# Side-chain changes in an antibody Fv against a phage portal protein

The target is a phage portal protein: MSALKAFLQPVMAGVTKEVIVSNRFKDEEGKAVPFVIKAITQKDNEKLARMSRKNVSVNGSPVEKLDNLLYTKRLVLACVQEPDFSNQEMCKYYGTEDPLDVPSQMLSIGEYNRLSEAILELNGMKDAEDKLEEAKNS

The starting Fv, with its heavy chain (HC) and light chain (LC) each numbered sequentially: VH: EVTLKESGPALVKPTQTLTLTCTFSGFSLDEPLVAVGWIRQPPGKALEWLANIWPIDLKFYNPSLKNRLTISKDTSKNQVVLTMTNMDPVDTATYYCARRLFSSFGVWGQGTMVTVSS VL: DIQMTQSPSSLSASVGDRVTITCLASEDINNRLAWYQQKPGKAPKLLIYAARVLRSGVPSRFSGSGSGTDYTLTISSLQPEDFATYYCQQSRTLSLTFGGGTKVEIK

All structures here are predicted, and every effect on binding is computed from them rather than measured.

## Candidate 1: HC L58Y

HC L58, in CDR-H2, rests against target K92 and Y93. Changing it to tyrosine is disfavored by the calculation, so leucine stays. The complex cannot be modelled reliably, which leaves the new contacts unknown. A rigid ring may fit this spot less well than a smaller aliphatic side chain.

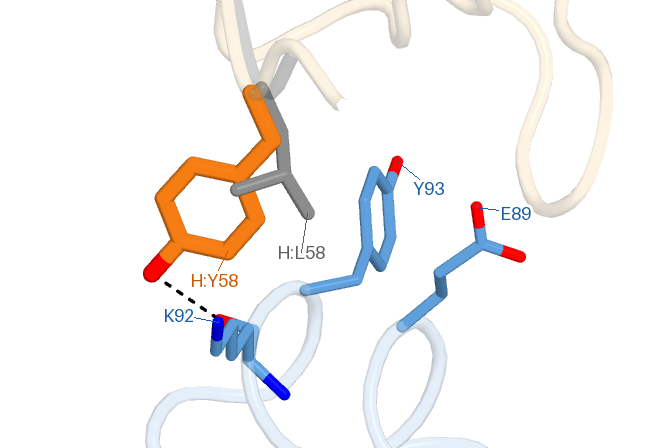
HC L58Y beside target E89, K92 and Y93, with the old side chain in gray, the new one in orange and target residues in blue. In every panel, a dashed line is a polar contact in that particular model; the discussion ignores those that don't recur across predictions.

## Candidate 2: HC F102L

In CDR-H3, HC F102 lies against target V33, E82 and P83. With leucine in its place, the candidate ranks lower than the starting design and is dropped. Its placement on the target is uncertain. Since leucine is also hydrophobic, the result suggests that the size or flat shape of the ring matters.

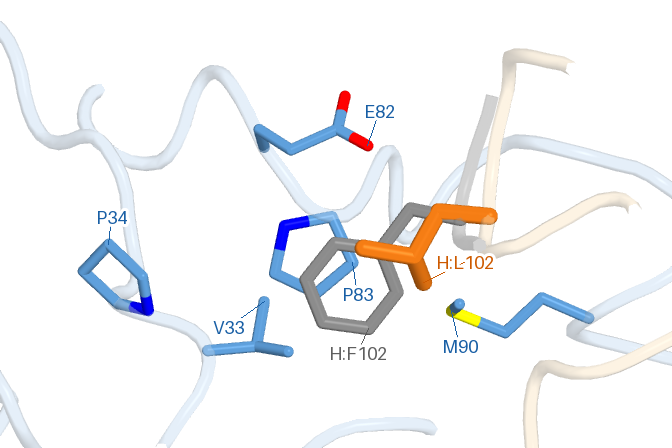
HC F102L among target V33, P34, E82, P83 and M90.

## Candidate 3: LC R32K

LC R32, in CDR-L1, touches target Q81 and D84, with a hydrogen bond to the Q81 backbone and a salt bridge to D84. When it becomes lysine, computed binding goes down, and arginine is retained.

No trustworthy geometry emerges. Lysine preserves the charge, but its amine probably cannot span a backbone carbonyl and a carboxylate as the broad guanidinium group can.

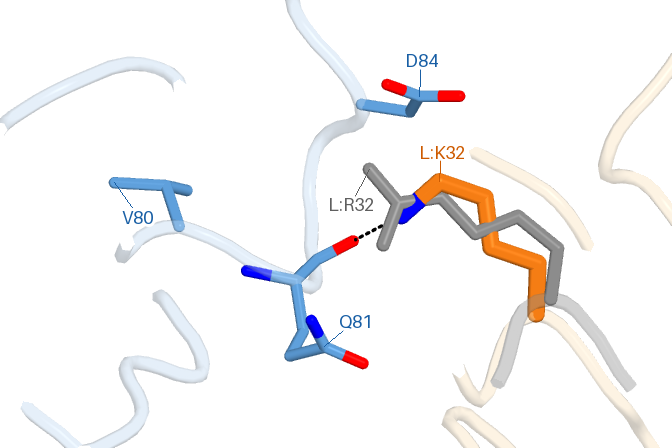
LC R32K with target V80, Q81 and D84.

## Candidate 4: LC N30Y

Tyrosine replaces LC N30, a CDR-L1 residue that hydrogen-bonds to target K38. The candidate is inferior by the score and is set aside. The model is too uncertain to show contacts, though a much longer side chain would plausibly lose the bond that the short amide makes.

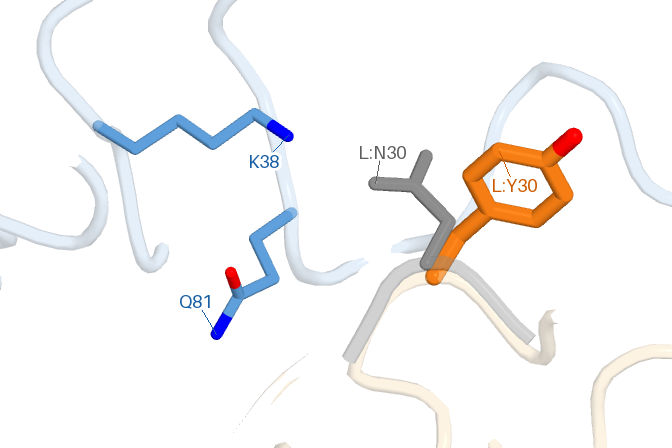
LC N30Y near target K38 and Q81.

## Candidate 5: HC F102G

Changing HC F102 to glycine removes the side chain that meets target V33, E82 and P83. The calculation disfavors this, so phenylalanine remains. There is no dependable structure to inspect. Glycine may loosen the loop, but the simplest reading of both this change and HC F102L is that the patch needs the surface of the ring.

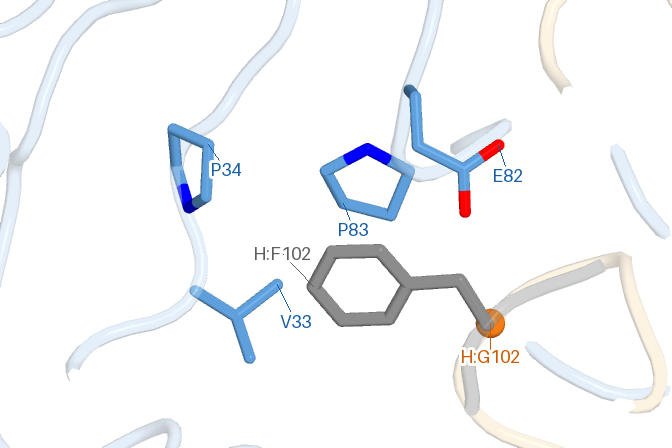
HC F102G with target V33, P34, E82 and P83.

## Candidate 6: HC L58W

Tryptophan takes the place of HC L58, next to target K92 and Y93. This candidate ranks lower, and the starting Fv is still the best design so far. The prediction does not settle on a binding arrangement. With tyrosine also disfavored, the position may lack room for large aromatics.

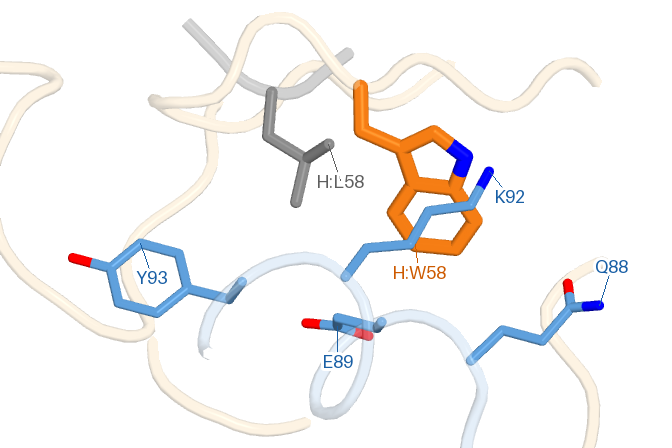
HC L58W beside target Q88, E89, K92 and Y93.

## Candidate 7: LC L94S

LC L94, in CDR-L3, sits against target Q88 and E89 and is changed to serine. Computed binding goes up by a large margin, making this the best design so far.

Serine keeps contact with target E89 and hydrogen-bonds to Q88. Hydrogen bonds involving backbone atoms also appear elsewhere, joining HC L33 to target Y93, LC R32 to target V80, and LC R92 to target N87. A small hydroxyl side chain probably suits this polar end of a helix better than leucine does, and it may let both chains settle closer.

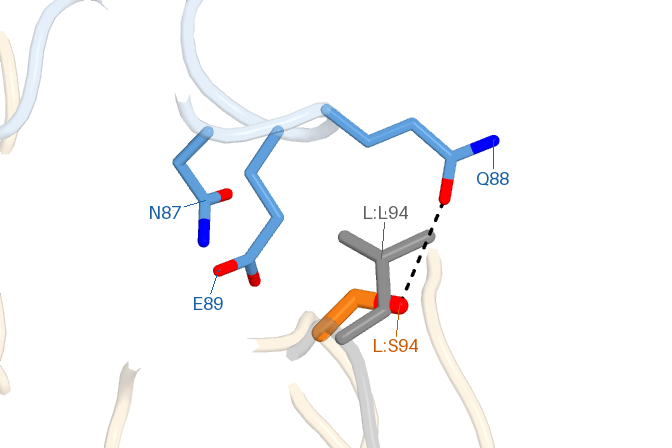
LC L94S with target N87, Q88 and E89.

## Candidate 8: HC G106R

HC G106, in CDR-H3, only grazes target E28. Arginine here is favored by the calculation and is carried forward along with LC S94.

The new side chain lies along target E28 and forms a salt bridge with it, while LC Y49 loses contact with target E82. The gain likely comes from adding both surface contact and opposite charge beside an acidic loop residue.

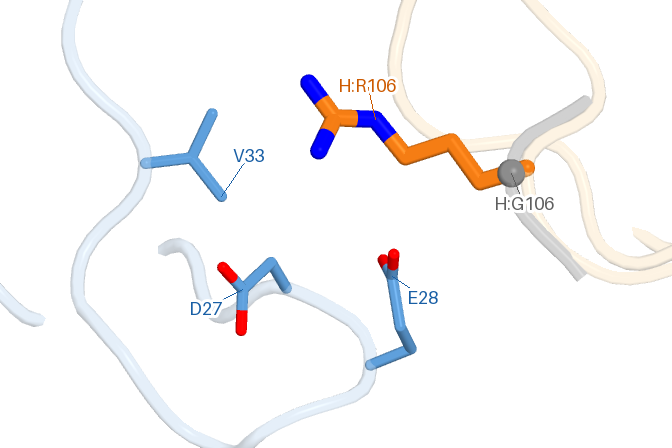
HC G106R near target D27, E28 and V33.

## Candidate 9: HC I56K

In CDR-H2, HC I56 leans on target Y93. The lysine variant is superior by the score and becomes the best design so far.

Lysine still touches target Y93 and adds a hydrogen bond to its backbone, although HC W54 loses its own contact with that tyrosine. The methylene groups appear to stand in for isoleucine, while the amine reaches a carbonyl that a hydrocarbon cannot bond to.

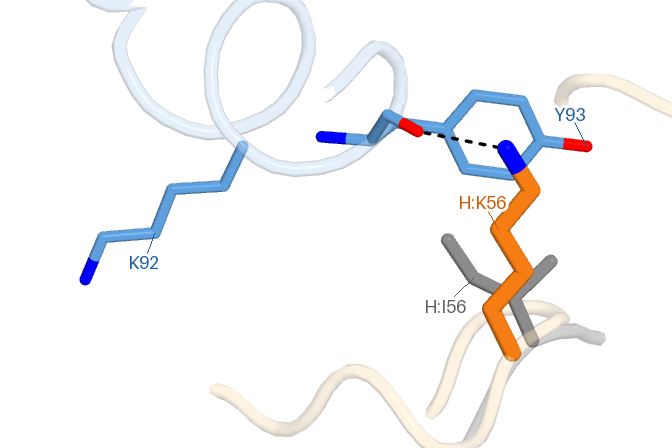
HC I56K beside target K92 and Y93.

## Candidate 10: HC L101Y

HC L101, in CDR-H3, now contacts target D27 and V33. On changing it to tyrosine, computed binding goes down, so leucine is kept.

Tyrosine meets target F25 and V33 and hydrogen-bonds to the K26 backbone. However, HC R99 loses its bond to that backbone, HC W54 loses its bond to target E89, and HC L33 parts from target Y93. The larger residue seems to gain its contacts at the expense of the wider interface.

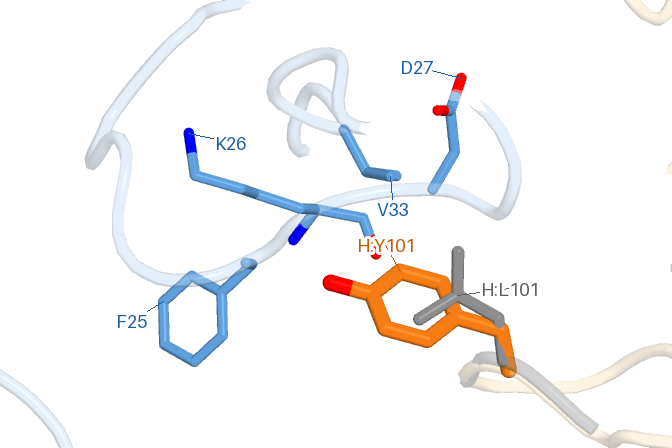
HC L101Y among target F25, K26, D27 and V33.

## Candidate 11: HC P32A

Alanine replaces HC P32, which touches target F25 from CDR-H1. The candidate ranks about level with the best design so far and is not adopted. Alanine also reaches target F25, suggesting that this contact does not depend on the proline ring.

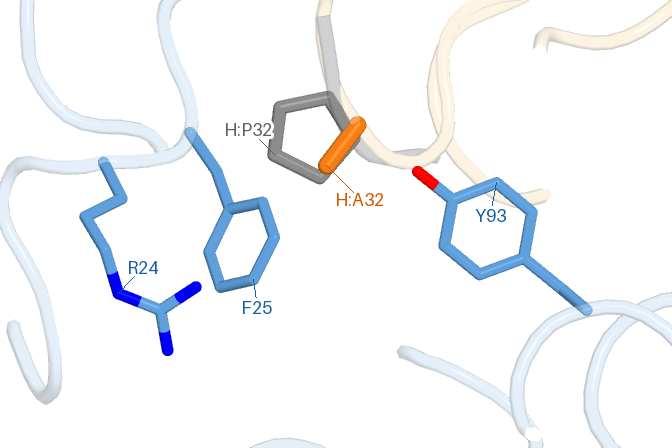
HC P32A with target R24, F25 and Y93.

## Candidate 12: LC R92Y

In the best design so far, LC R92 of CDR-L3 forms a salt bridge with target D84. Changing it to tyrosine leaves computed binding essentially unchanged, and arginine stays.

Tyrosine gives up the bridge and makes only glancing contact with target D84 and N87. That bridge may be dispensable because LC R32 also pairs with target D84.

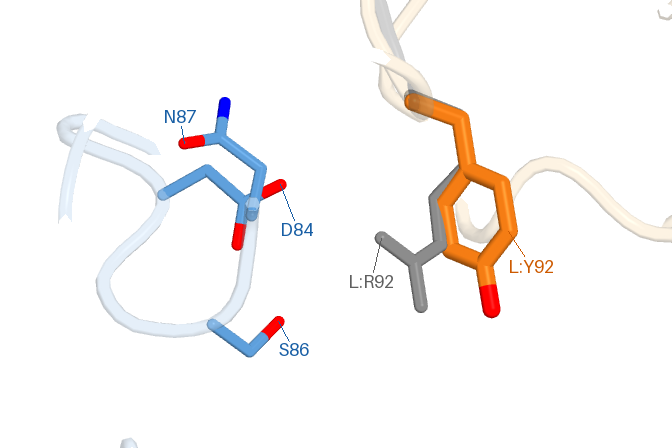
LC R92Y near target D84, S86 and N87.

## Candidate 13: HC P32D

HC P32, the neighbor of target F25, is changed to aspartate. The calculation shows no clear preference, so proline remains.

Aspartate keeps the contact with target F25, forms a salt bridge with R24 and hydrogen-bonds to Y93. In addition, HC W54 regains contact with target Y93, and HC F102 reaches target F35. These gains do not explain the tie, although the cost of stripping water from a carboxylate could offset them.

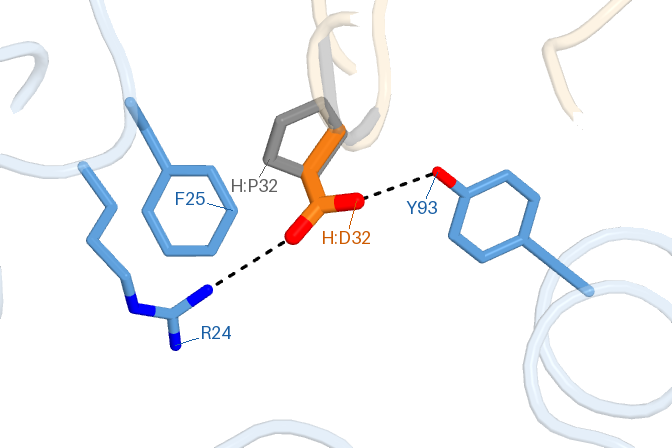
HC P32D with target R24, F25 and Y93.

## Candidate 14: LC R55K

LC R55, in CDR-L2, makes a salt bridge to target E28. A lysine here is roughly equivalent by the score and is not carried forward. It forms the same bridge, so positive charge seems sufficient, in contrast to the same change at LC R32.

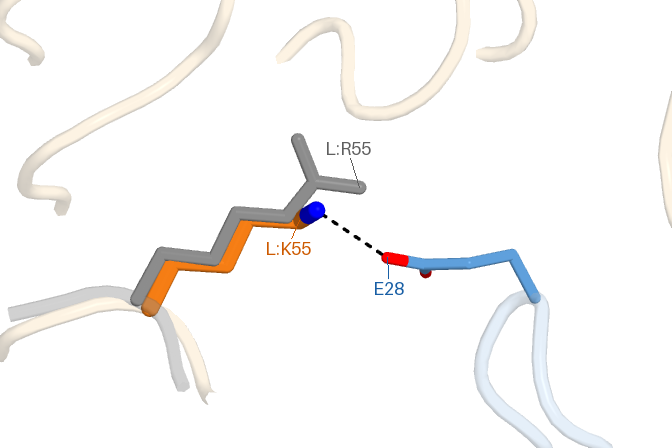
LC R55K beside target E28.

## Candidate 15: HC R106P

Proline replaces HC R106, which lies along target E28 and pairs with its charge. The candidate ranks lower, and arginine is retained. Proline still touches target E28 but cannot form the salt bridge. As glycine also ranks below arginine, the charge pair probably matters, though proline may constrain the loop as well.

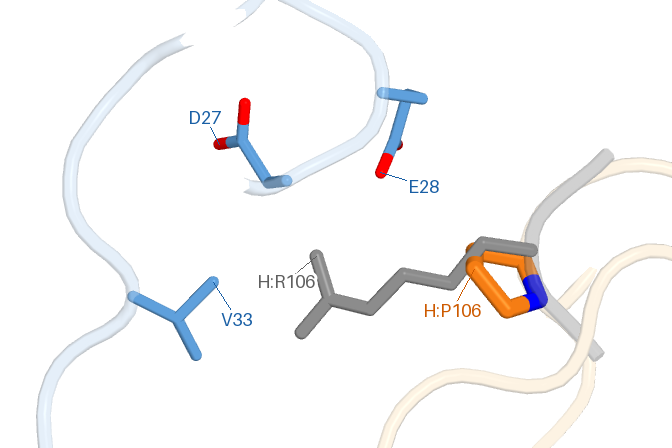
HC R106P near target D27, E28 and V33.

## The final design: LC L94S, HC G106R and HC I56K

Candidate 9 is the best overall. It ranks far higher than the starting Fv, and its interface is predicted with confidence.

Final sequence: VH: EVTLKESGPALVKPTQTLTLTCTFSGFSLDEPLVAVGWIRQPPGKALEWLANIWPKDLKFYNPSLKNRLTISKDTSKNQVVLTMTNMDPVDTATYYCARRLFSSFRVWGQGTMVTVSS VL: DIQMTQSPSSLSASVGDRVTITCLASEDINNRLAWYQQKPGKAPKLLIYAARVLRSGVPSRFSGSGSGTDYTLTISSLQPEDFATYYCQQSRTSSLTFGGGTKVEIK

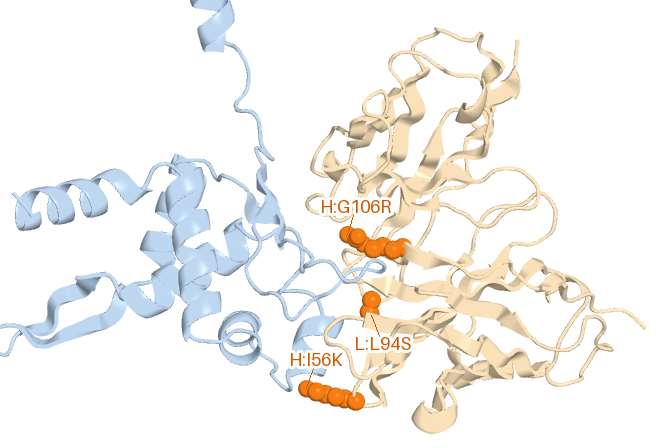
The whole final complex, with the target in pale blue, the binder in pale orange and the side chains that differ from the start as orange spheres.

## What this target wants from a binder

The predictions favor positive side chains facing the target's acidic residues. HC R106 and LC R55 pair with target E28, and LC R32 with target D84. Lysine serves about equally well at LC 55, whereas LC 32 prefers arginine. HC R100 also pairs with target E89, and HC S103 hydrogen-bonds to target E82, although neither position is varied here.

Along the target helix, the calculation favors a small polar residue at LC 94, near Q88 and E89, and lysine at HC 56, where it reaches the backbone of Y93. Facing target K38, it prefers asparagine to tyrosine at LC 30.

The nonpolar contacts appear to depend on shape, with phenylalanine favored at HC 102 and leucine at HC 58 and HC 101. HC 32 and LC 92 tolerate the changes tried, without gain. The predictions argue against large aromatics at HC 58, HC 101 and LC 30, against shrinking HC F102, and against removing the positive charge at HC 106.